The target is the bacterial lipoprotein LppC.

Target sequence: MELSSSAFEHASSIPAKYTCDGDNINPPLSISNVPHGAKCLVLIMDDPDVPRNLRPDGMYDHWIIFNMPPDLKEIPEGHEPPGIHGKTTAGGTRYVGPCPPDREHRYFFKLYALDTLLTLPAKASKLEVQKNMEGHILAQAELMGLYARS

Starting minibinder sequence: QRNYNPQELFYLKVGLKQAYERAKGGKKKDIEEFIKKGKKFYEAVKNSDADIDEEFKEFAKEMYEKAKKLQ

This is the structural model for those sequences.
Amino acid sequence: MELSSSAFEHASSIPAKYTCDGDNINPPLSISNVPHGAKCLVLIMDDPDVPRNLRPDGMYDHWIIFNMPPDLKEIPEGHEPPGIHGKTTAGGTRYVGPCPPDREHRYFFKLYALDTLLTLPAKASKLEVQKNMEGHILAQAELMGLYARS
Amino acid sequence: QRNYNPQELFYLKVGLKQAYERAKGGKKKDIEEFIKKGKKFYEAVKNSDADIDEEFKEFAKEMYEKAKKLQ
Repeated sequence: MELSSSAFEHASSIPAKYTCDGDNINPPLSISNVPHGAKCLVLIMDDPDVPRNLRPDGMYDHWIIFNMPPDLKEIPEGHEPPGIHGKTTAGGTRYVGPCPPDREHRYFFKLYALDTLLTLPAKASKLEVQKNMEGHILAQAELMGLYARS
Repeated sequence: QRNYNPQELFYLKVGLKQAYERAKGGKKKDIEEFIKKGKKFYEAVKNSDADIDEEFKEFAKEMYEKAKKLQ
């Protein structure tokens, strides 16, 4: 299973368009080779490089969608994918573009194929989603982008 | 006024919480910093269509009212 973007390569800079310094919209994403037994997809975008004086765990949750269709192949830029939207760190449910306060941060787009649907409401936290994925992951993929403000 | 994204507003909120805790020490400089940050954060939230929850918005109002009382 693969996750990629036509806007940036893995381990490369995220274009400013998809950040707080641009339009703050999601980048285009492409999904391939999902296992045939998958019942849904889960997408989690997070940043582990947050200064610990701002968040004790050093983590910011930017984008969470679960129970996405297992046949989803494309997420167009600026279009929230179908599925149930979980809660970001600021309490919303939509994509939050990179906006690192200090230095270059790593932004991980993590894709999971599950053998079950998750029984969770809208605005479920990342921790609730991850707990309910345990034992159900058929495949996973990762796309990492870098961003620093000028 | 800038349009802030939710992550920017989150960092402003953390900075405001820290300034509020420092202001409890009673030093004039710390109280002035809290008042400045409280007003800035309230204006940022009030003028923003950022995707944030109601607890976030309620905190902004609460801190603004505390800042006004200290002027």

All structures and changes in binding described here were computed, not measured.

## Trial 1: F10M

F10, in the binder's first helix, rested against the target's R55, Y60 and T89. With F10M, predicted binding suffered, and the starting design remained the current lead. The variant could not be placed reliably on the target, but flexible methionine may have been a poor stand-in for a broad, rigid ring.

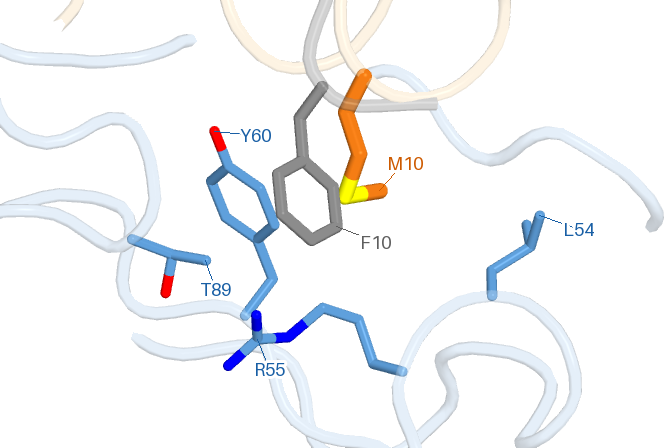
F10M near target L54, R55, Y60 and T89, with the old side chain in gray, the new one in orange and target residues in blue. Throughout, dashed lines are the polar contacts of just the one model drawn; a bond that most other predictions lack is treated as absent in the text.

## Trial 2: N5Y

The binder's loop residue N5 touched target C20 and hydrogen-bonded to N24 and the backbone of G97. N5Y was predicted to be detrimental relative to the current lead and was dropped. Its binding position was uncertain; tyrosine was probably too large to reproduce the short amide's hydrogen bonds.

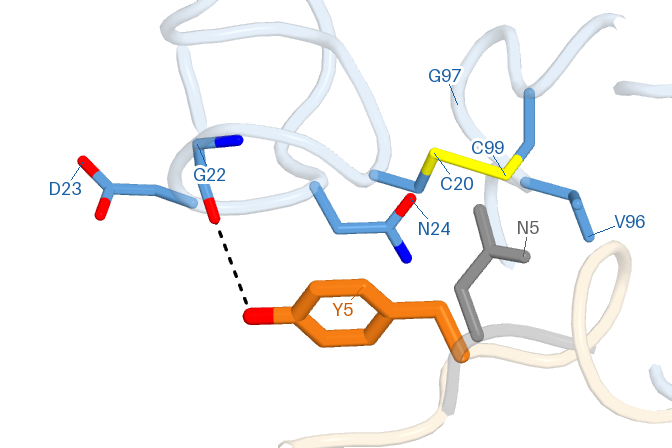
N5Y beside target C20, N24 and G97.

## Trial 3: D53W

D53, in a later binder loop, lay against target G91 and shared a backbone-to-backbone hydrogen bond with A90. The D53W variant fell far short of the current lead in predicted binding and was discarded. No dependable complex emerged, though a bulky indole may have been hard to accommodate so near the target's backbone.

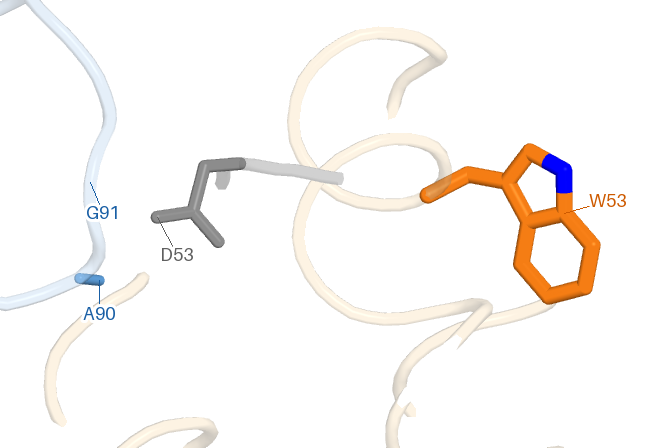
D53W near target A90 and G91, with the variant overlaid on the earlier design's pose.

## Trial 4: Q7E and L12M

In the first helix, Q7 touched target Y60 and C99 and hydrogen-bonded to H62 and the C99 backbone, while binder L12 had no lasting target contact. When Q7E and L12M were applied, predicted binding rose sharply, and the variant became the current lead.

E7 kept the Y60 and C99 contacts, lost the bond to H62 and gained a backbone hydrogen bond with Y60. M12 stayed off the interface, making position 7 the likelier cause, although the two were not separated. E7 also sat near the target's similarly charged D47, so the contacts did not readily explain so large a gain.

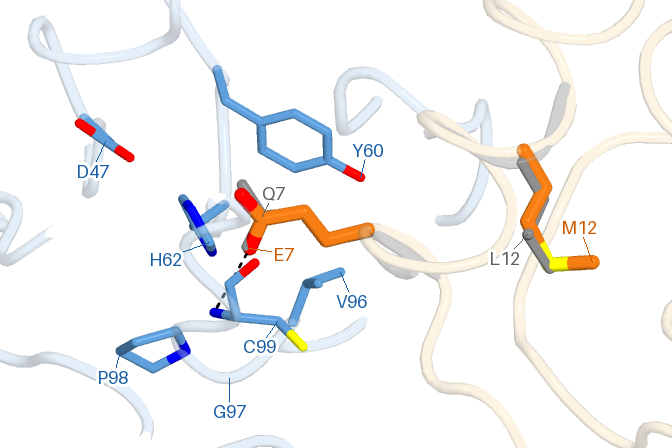
Q7E and L12M, shown with target D47, Y60, H62 and C99.

## Trial 5: N5E and P6L

Binder N5 hydrogen-bonded to target N24 and G97, and P6, opening the first helix, leaned on target V96. With N5E and P6L, predicted binding suffered greatly, and neither was kept. The complex was too uncertain to interpret. Losing the amide's hydrogen-bond donor or crowding V96 with leucine could each have contributed.

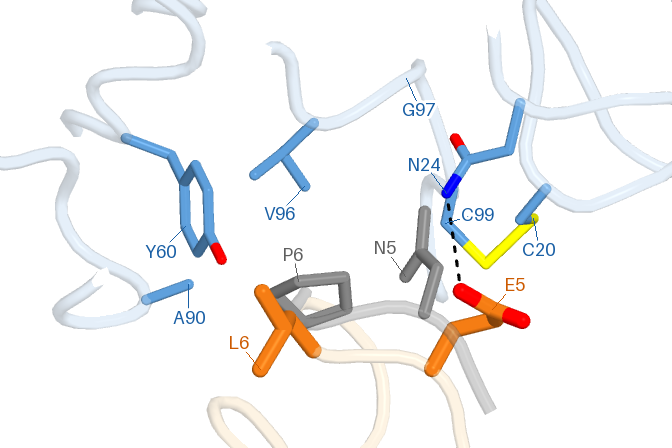
N5E and P6L near target C20, N24, V96 and G97.

## Trial 6: D53T

D53T placed a branched, neutral side chain where the binder's aspartate met target A90 and G91. It was predicted to be strongly detrimental, and the current lead stood. T53 only grazed those residues, and binder F10 lost contact with target T89. New contacts from binder N5 to target N24 and from binder P6 to target A90 did not compensate. Aspartate may have helped hold this loop in a shape that suited the target.

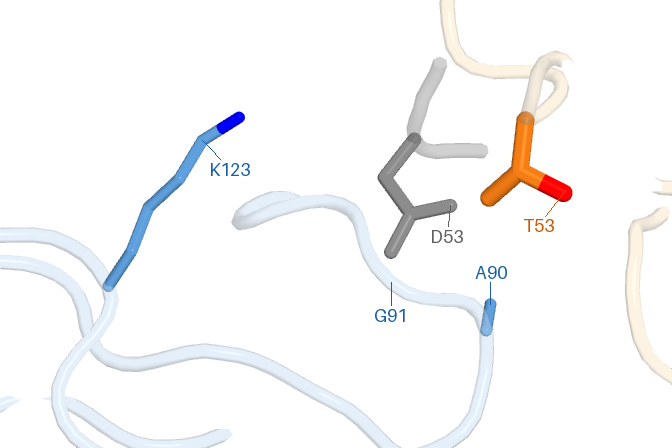
D53T with target A90, G91 and K123.

## Trial 7: P6A

P6A replaced the binder's proline resting on target V96. The variant outperformed the current lead in predicted binding and took its place. A6 still touched V96, so that contact alone did not explain the gain. Alanine may have eased the start of the helix while remaining small enough to fit.

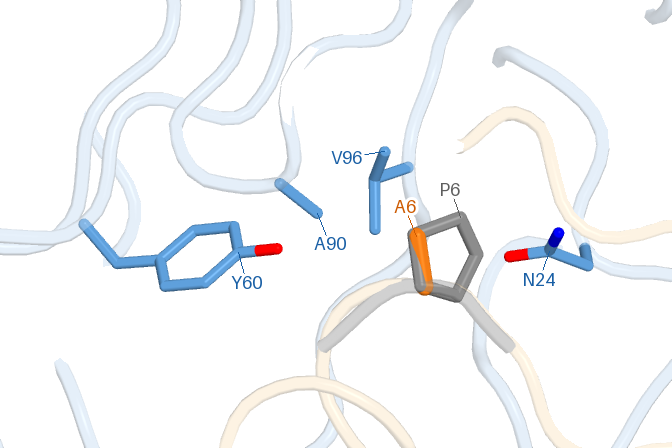
P6A among target N24, Y60, A90 and V96.

## Trial 8: E7N

Binder E7 lay against target Y60 and C99, with hydrogen bonds to both. When E7N was applied, predicted binding fell steeply, so E7 stayed. No trustworthy arrangement was obtained. Asparagine is one carbon shorter than glutamate or glutamine, both of which reached the C99 backbone, suggesting that length mattered here.

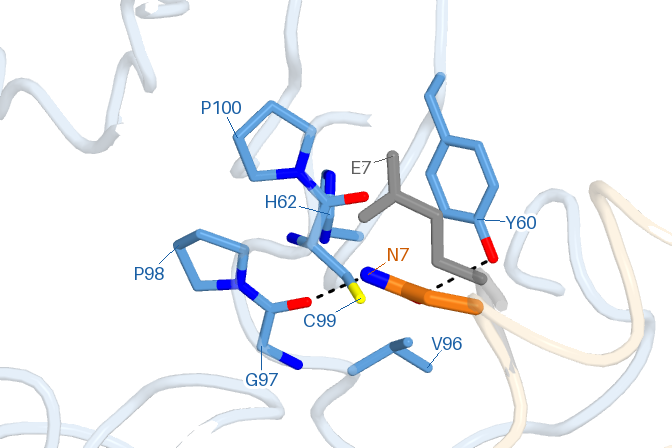
E7N near target Y60, H62 and C99.

## Trial 9: D49G and D51Q

In the binder's loop, D49 brushed target R94. Binder D51 touched target G92 and R94, hydrogen-bonded to the T93 and R94 backbones, and formed a salt bridge with R94. With D49G and D51Q, predicted binding suffered badly, and both were dropped.

G49 made no lasting contact. Q51 kept the packing and backbone bonds and added a hydrogen bond to T93, but lacked the salt bridge. Removing two negative charges near an arginine was a plausible cause, though glycine might also have loosened the loop.

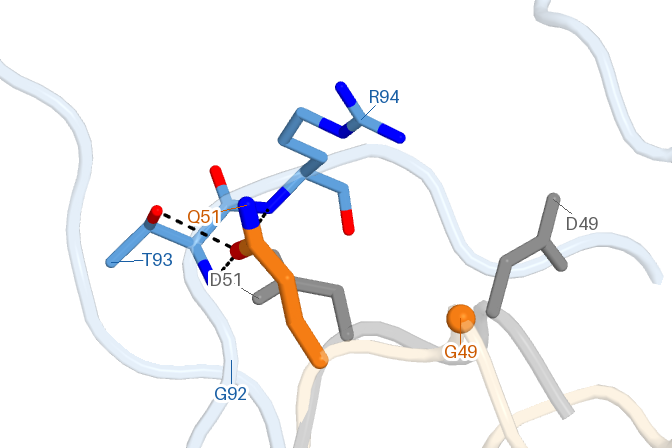
D49G and D51Q beside target G92, T93 and R94.

## Trial 10: E7Q and K36R

E7Q restored the original glutamine against target Y60 and C99, while K36R changed a second-helix residue with no stable target contact. The pair was predicted to be detrimental and was not kept. Q7 regained the bond to target H62 and lost the backbone bond with Y60, and R36 stayed off the interface. Together with trial 4, this suggested a preference for glutamate, though both comparisons included a second substitution.

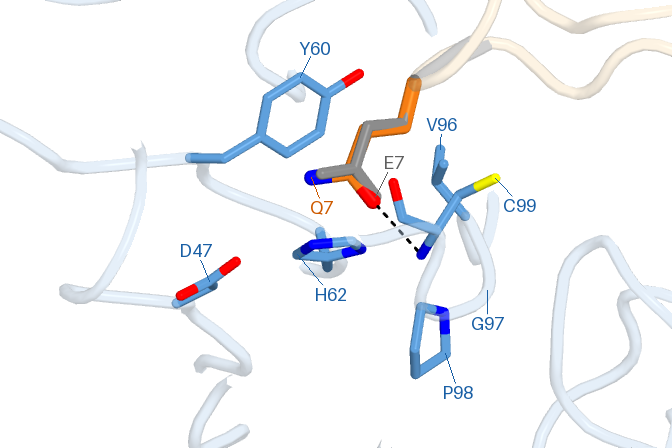
E7Q with target D47, Y60, H62 and C99.

## Trial 11: E8V and D53K

The first helix's E8 touched target C20 and C99 and formed a salt bridge with R149, while binder D53 now simply rested on target G91. The variant carrying E8V and D53K greatly underperformed the current lead in predicted binding and was set aside. Its placement was unresolved. Valine could not form the salt bridge and lysine reversed a charge in the loop, so either might have been responsible.

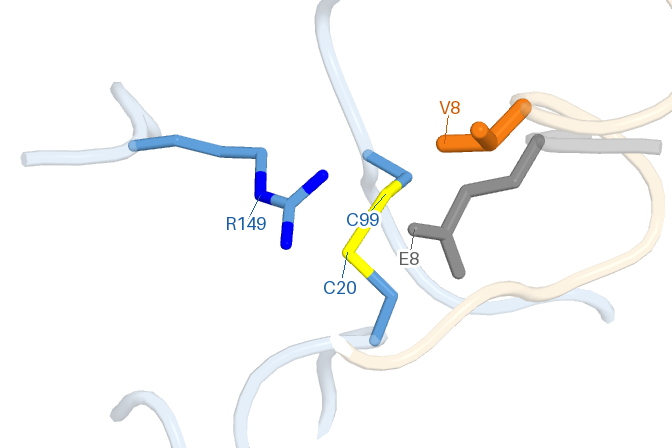
E8V near target C20, C99 and R149.

## Trial 12: D53A and F56W

Binder D53 touched target G91, and F56, in the third helix, touched target A90. When D53A and F56W were applied, predicted binding went down, leaving the current lead unchanged.

A53 lost its contact, while W56 still met A90. Binder D49 gained a backbone hydrogen bond with target R94 and binder I52 reached G91, but binder E7 lost its backbone bond with target Y60. These scattered changes hinted at a shifted fit that could not be assigned to either substitution.

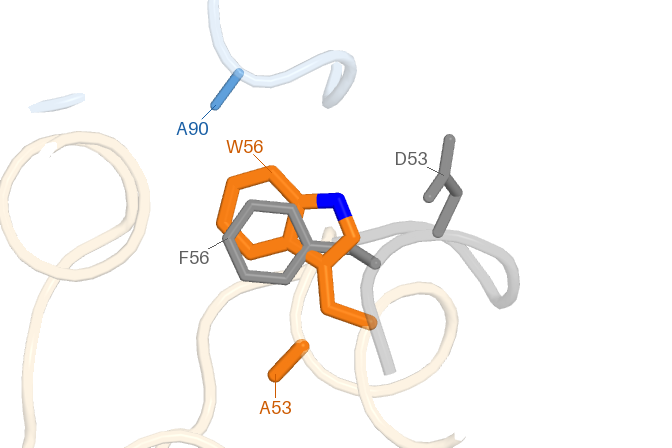
D53A and F56W near target A90, with the old binder overlaid on the new pose.

## Trial 13: N5K and D51N

Binder N5 engaged target C20, N24 and G97, while binder D51 held the target's G92 to R94 stretch. With N5K and D51N, predicted binding suffered heavily, and both were rejected. The new contacts could not be established. Lysine probably fitted the short amide's site poorly, and asparagine at 51 offered aspartate's size without its charge.

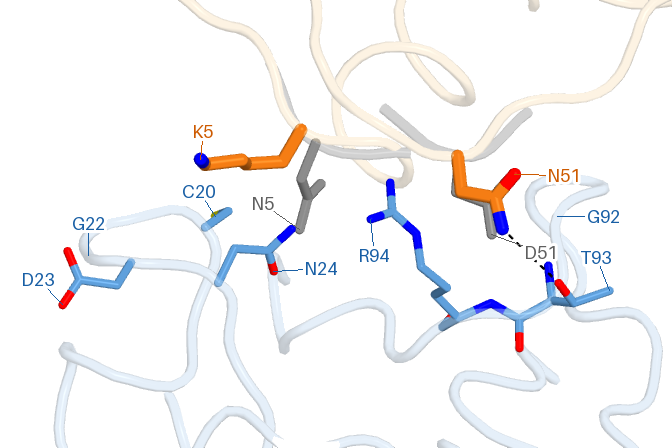
N5K and D51N with target C20, N24, G92, T93 and R94.

## Trial 14: A6Y and Y11V

On the first helix, A6 touched target V96, and Y11 covered the target's nonpolar V50, L54 and P101. A6Y with Y11V was predicted to be highly detrimental and was not carried forward. No reliable binding position emerged. Tyrosine may have overfilled position 6, while valine may have been too short to span the patch at 11.

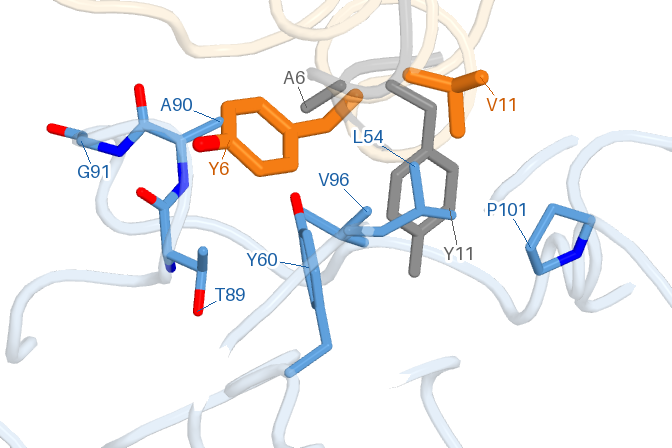
A6Y and Y11V near target L54, V96 and P101, with the variant overlaid on the earlier design's pose.

## Trial 15: Y11L and D51T

Y11L replaced the binder's ring over target V50, L54 and P101, and D51T replaced the salt-bridge partner of target R94. The variant's predicted binding fell far below that of the current lead, which was retained. The complex was again uncertain, and the loss could have reflected the missing aromatic surface, the missing charge or both.

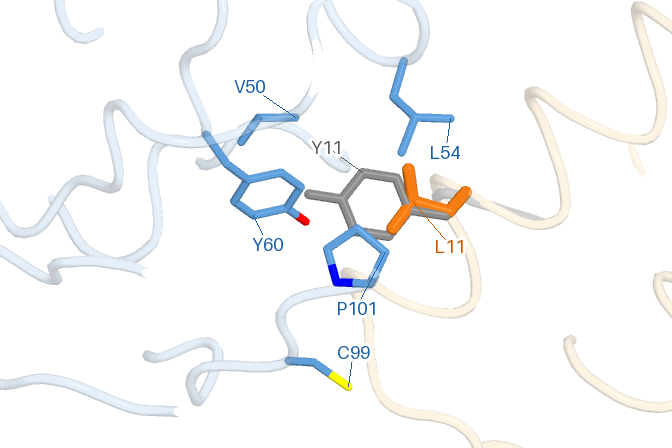
Y11L near target V50, L54 and P101, with the variant overlaid on the earlier design's pose.

## Trial 16: G15L and F41L

Neither G15 in the binder's first helix nor F41 in its second made lasting contact with the target. When G15L and F41L were applied, predicted binding went up, and the variant became the current lead.

L15 settled against target L54, while L41 remained off the interface. Binder F10 and Y11 gained contacts with target A90 and Y60, respectively, and binder F56 left A90. Leucine at 15 plausibly extended the nonpolar contact and steadied the helix, but a contribution from F41L could not be excluded.

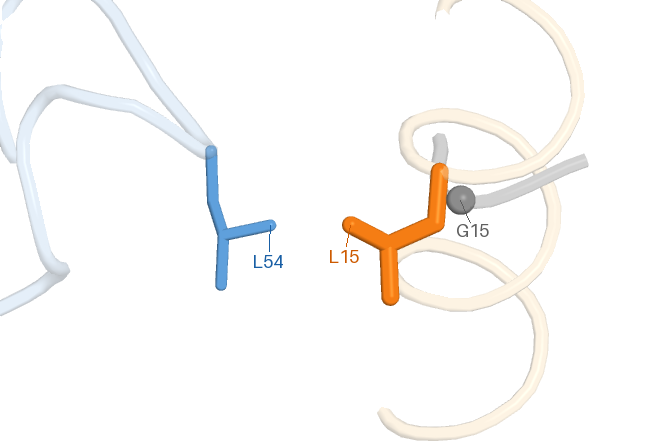
G15L beside target L54.

## What the predictions favored

The best design came from trial 16 and carried P6A, Q7E, L12M, G15L and F41L. Its interface was modelled with confidence, and it was predicted to bind far better than the start.

Final sequence: QRNYNAEELFYMKVLLKQAYERAKGGKKKDIEEFIKKGKKLYEAVKNSDADIDEEFKEFAKEMYEKAKKLQ

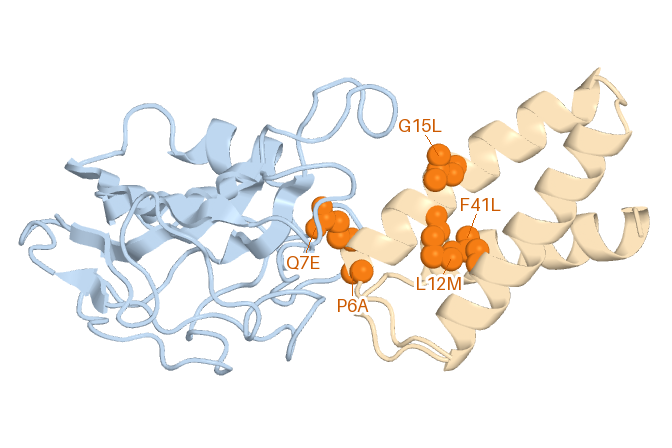
The final complex, with the target in pale blue, the binder in pale orange and side chains that differ from the start as orange spheres.

Around the start of the binder's first helix, the predictions favored a short amide at 5 for target N24 and G97, a small residue at 6 against V96, glutamate at 7 reaching Y60 and C99, and an acid at 8 facing R149. Further along, they favored aromatic rings at 10 and 11, with nonpolar side chains at 14 and 15 against target L54. In the later loop, they favored aspartate at 51 for target R94 and at 53 beside G91. Support for positions 8, 11, 15 and 51 came from paired substitutions, and for 14 from contacts alone.

The changes to avoid, by these predictions, were adding bulk at 5 or 6, shortening 7, giving up either ring, and replacing the acids at 8, 51 or 53.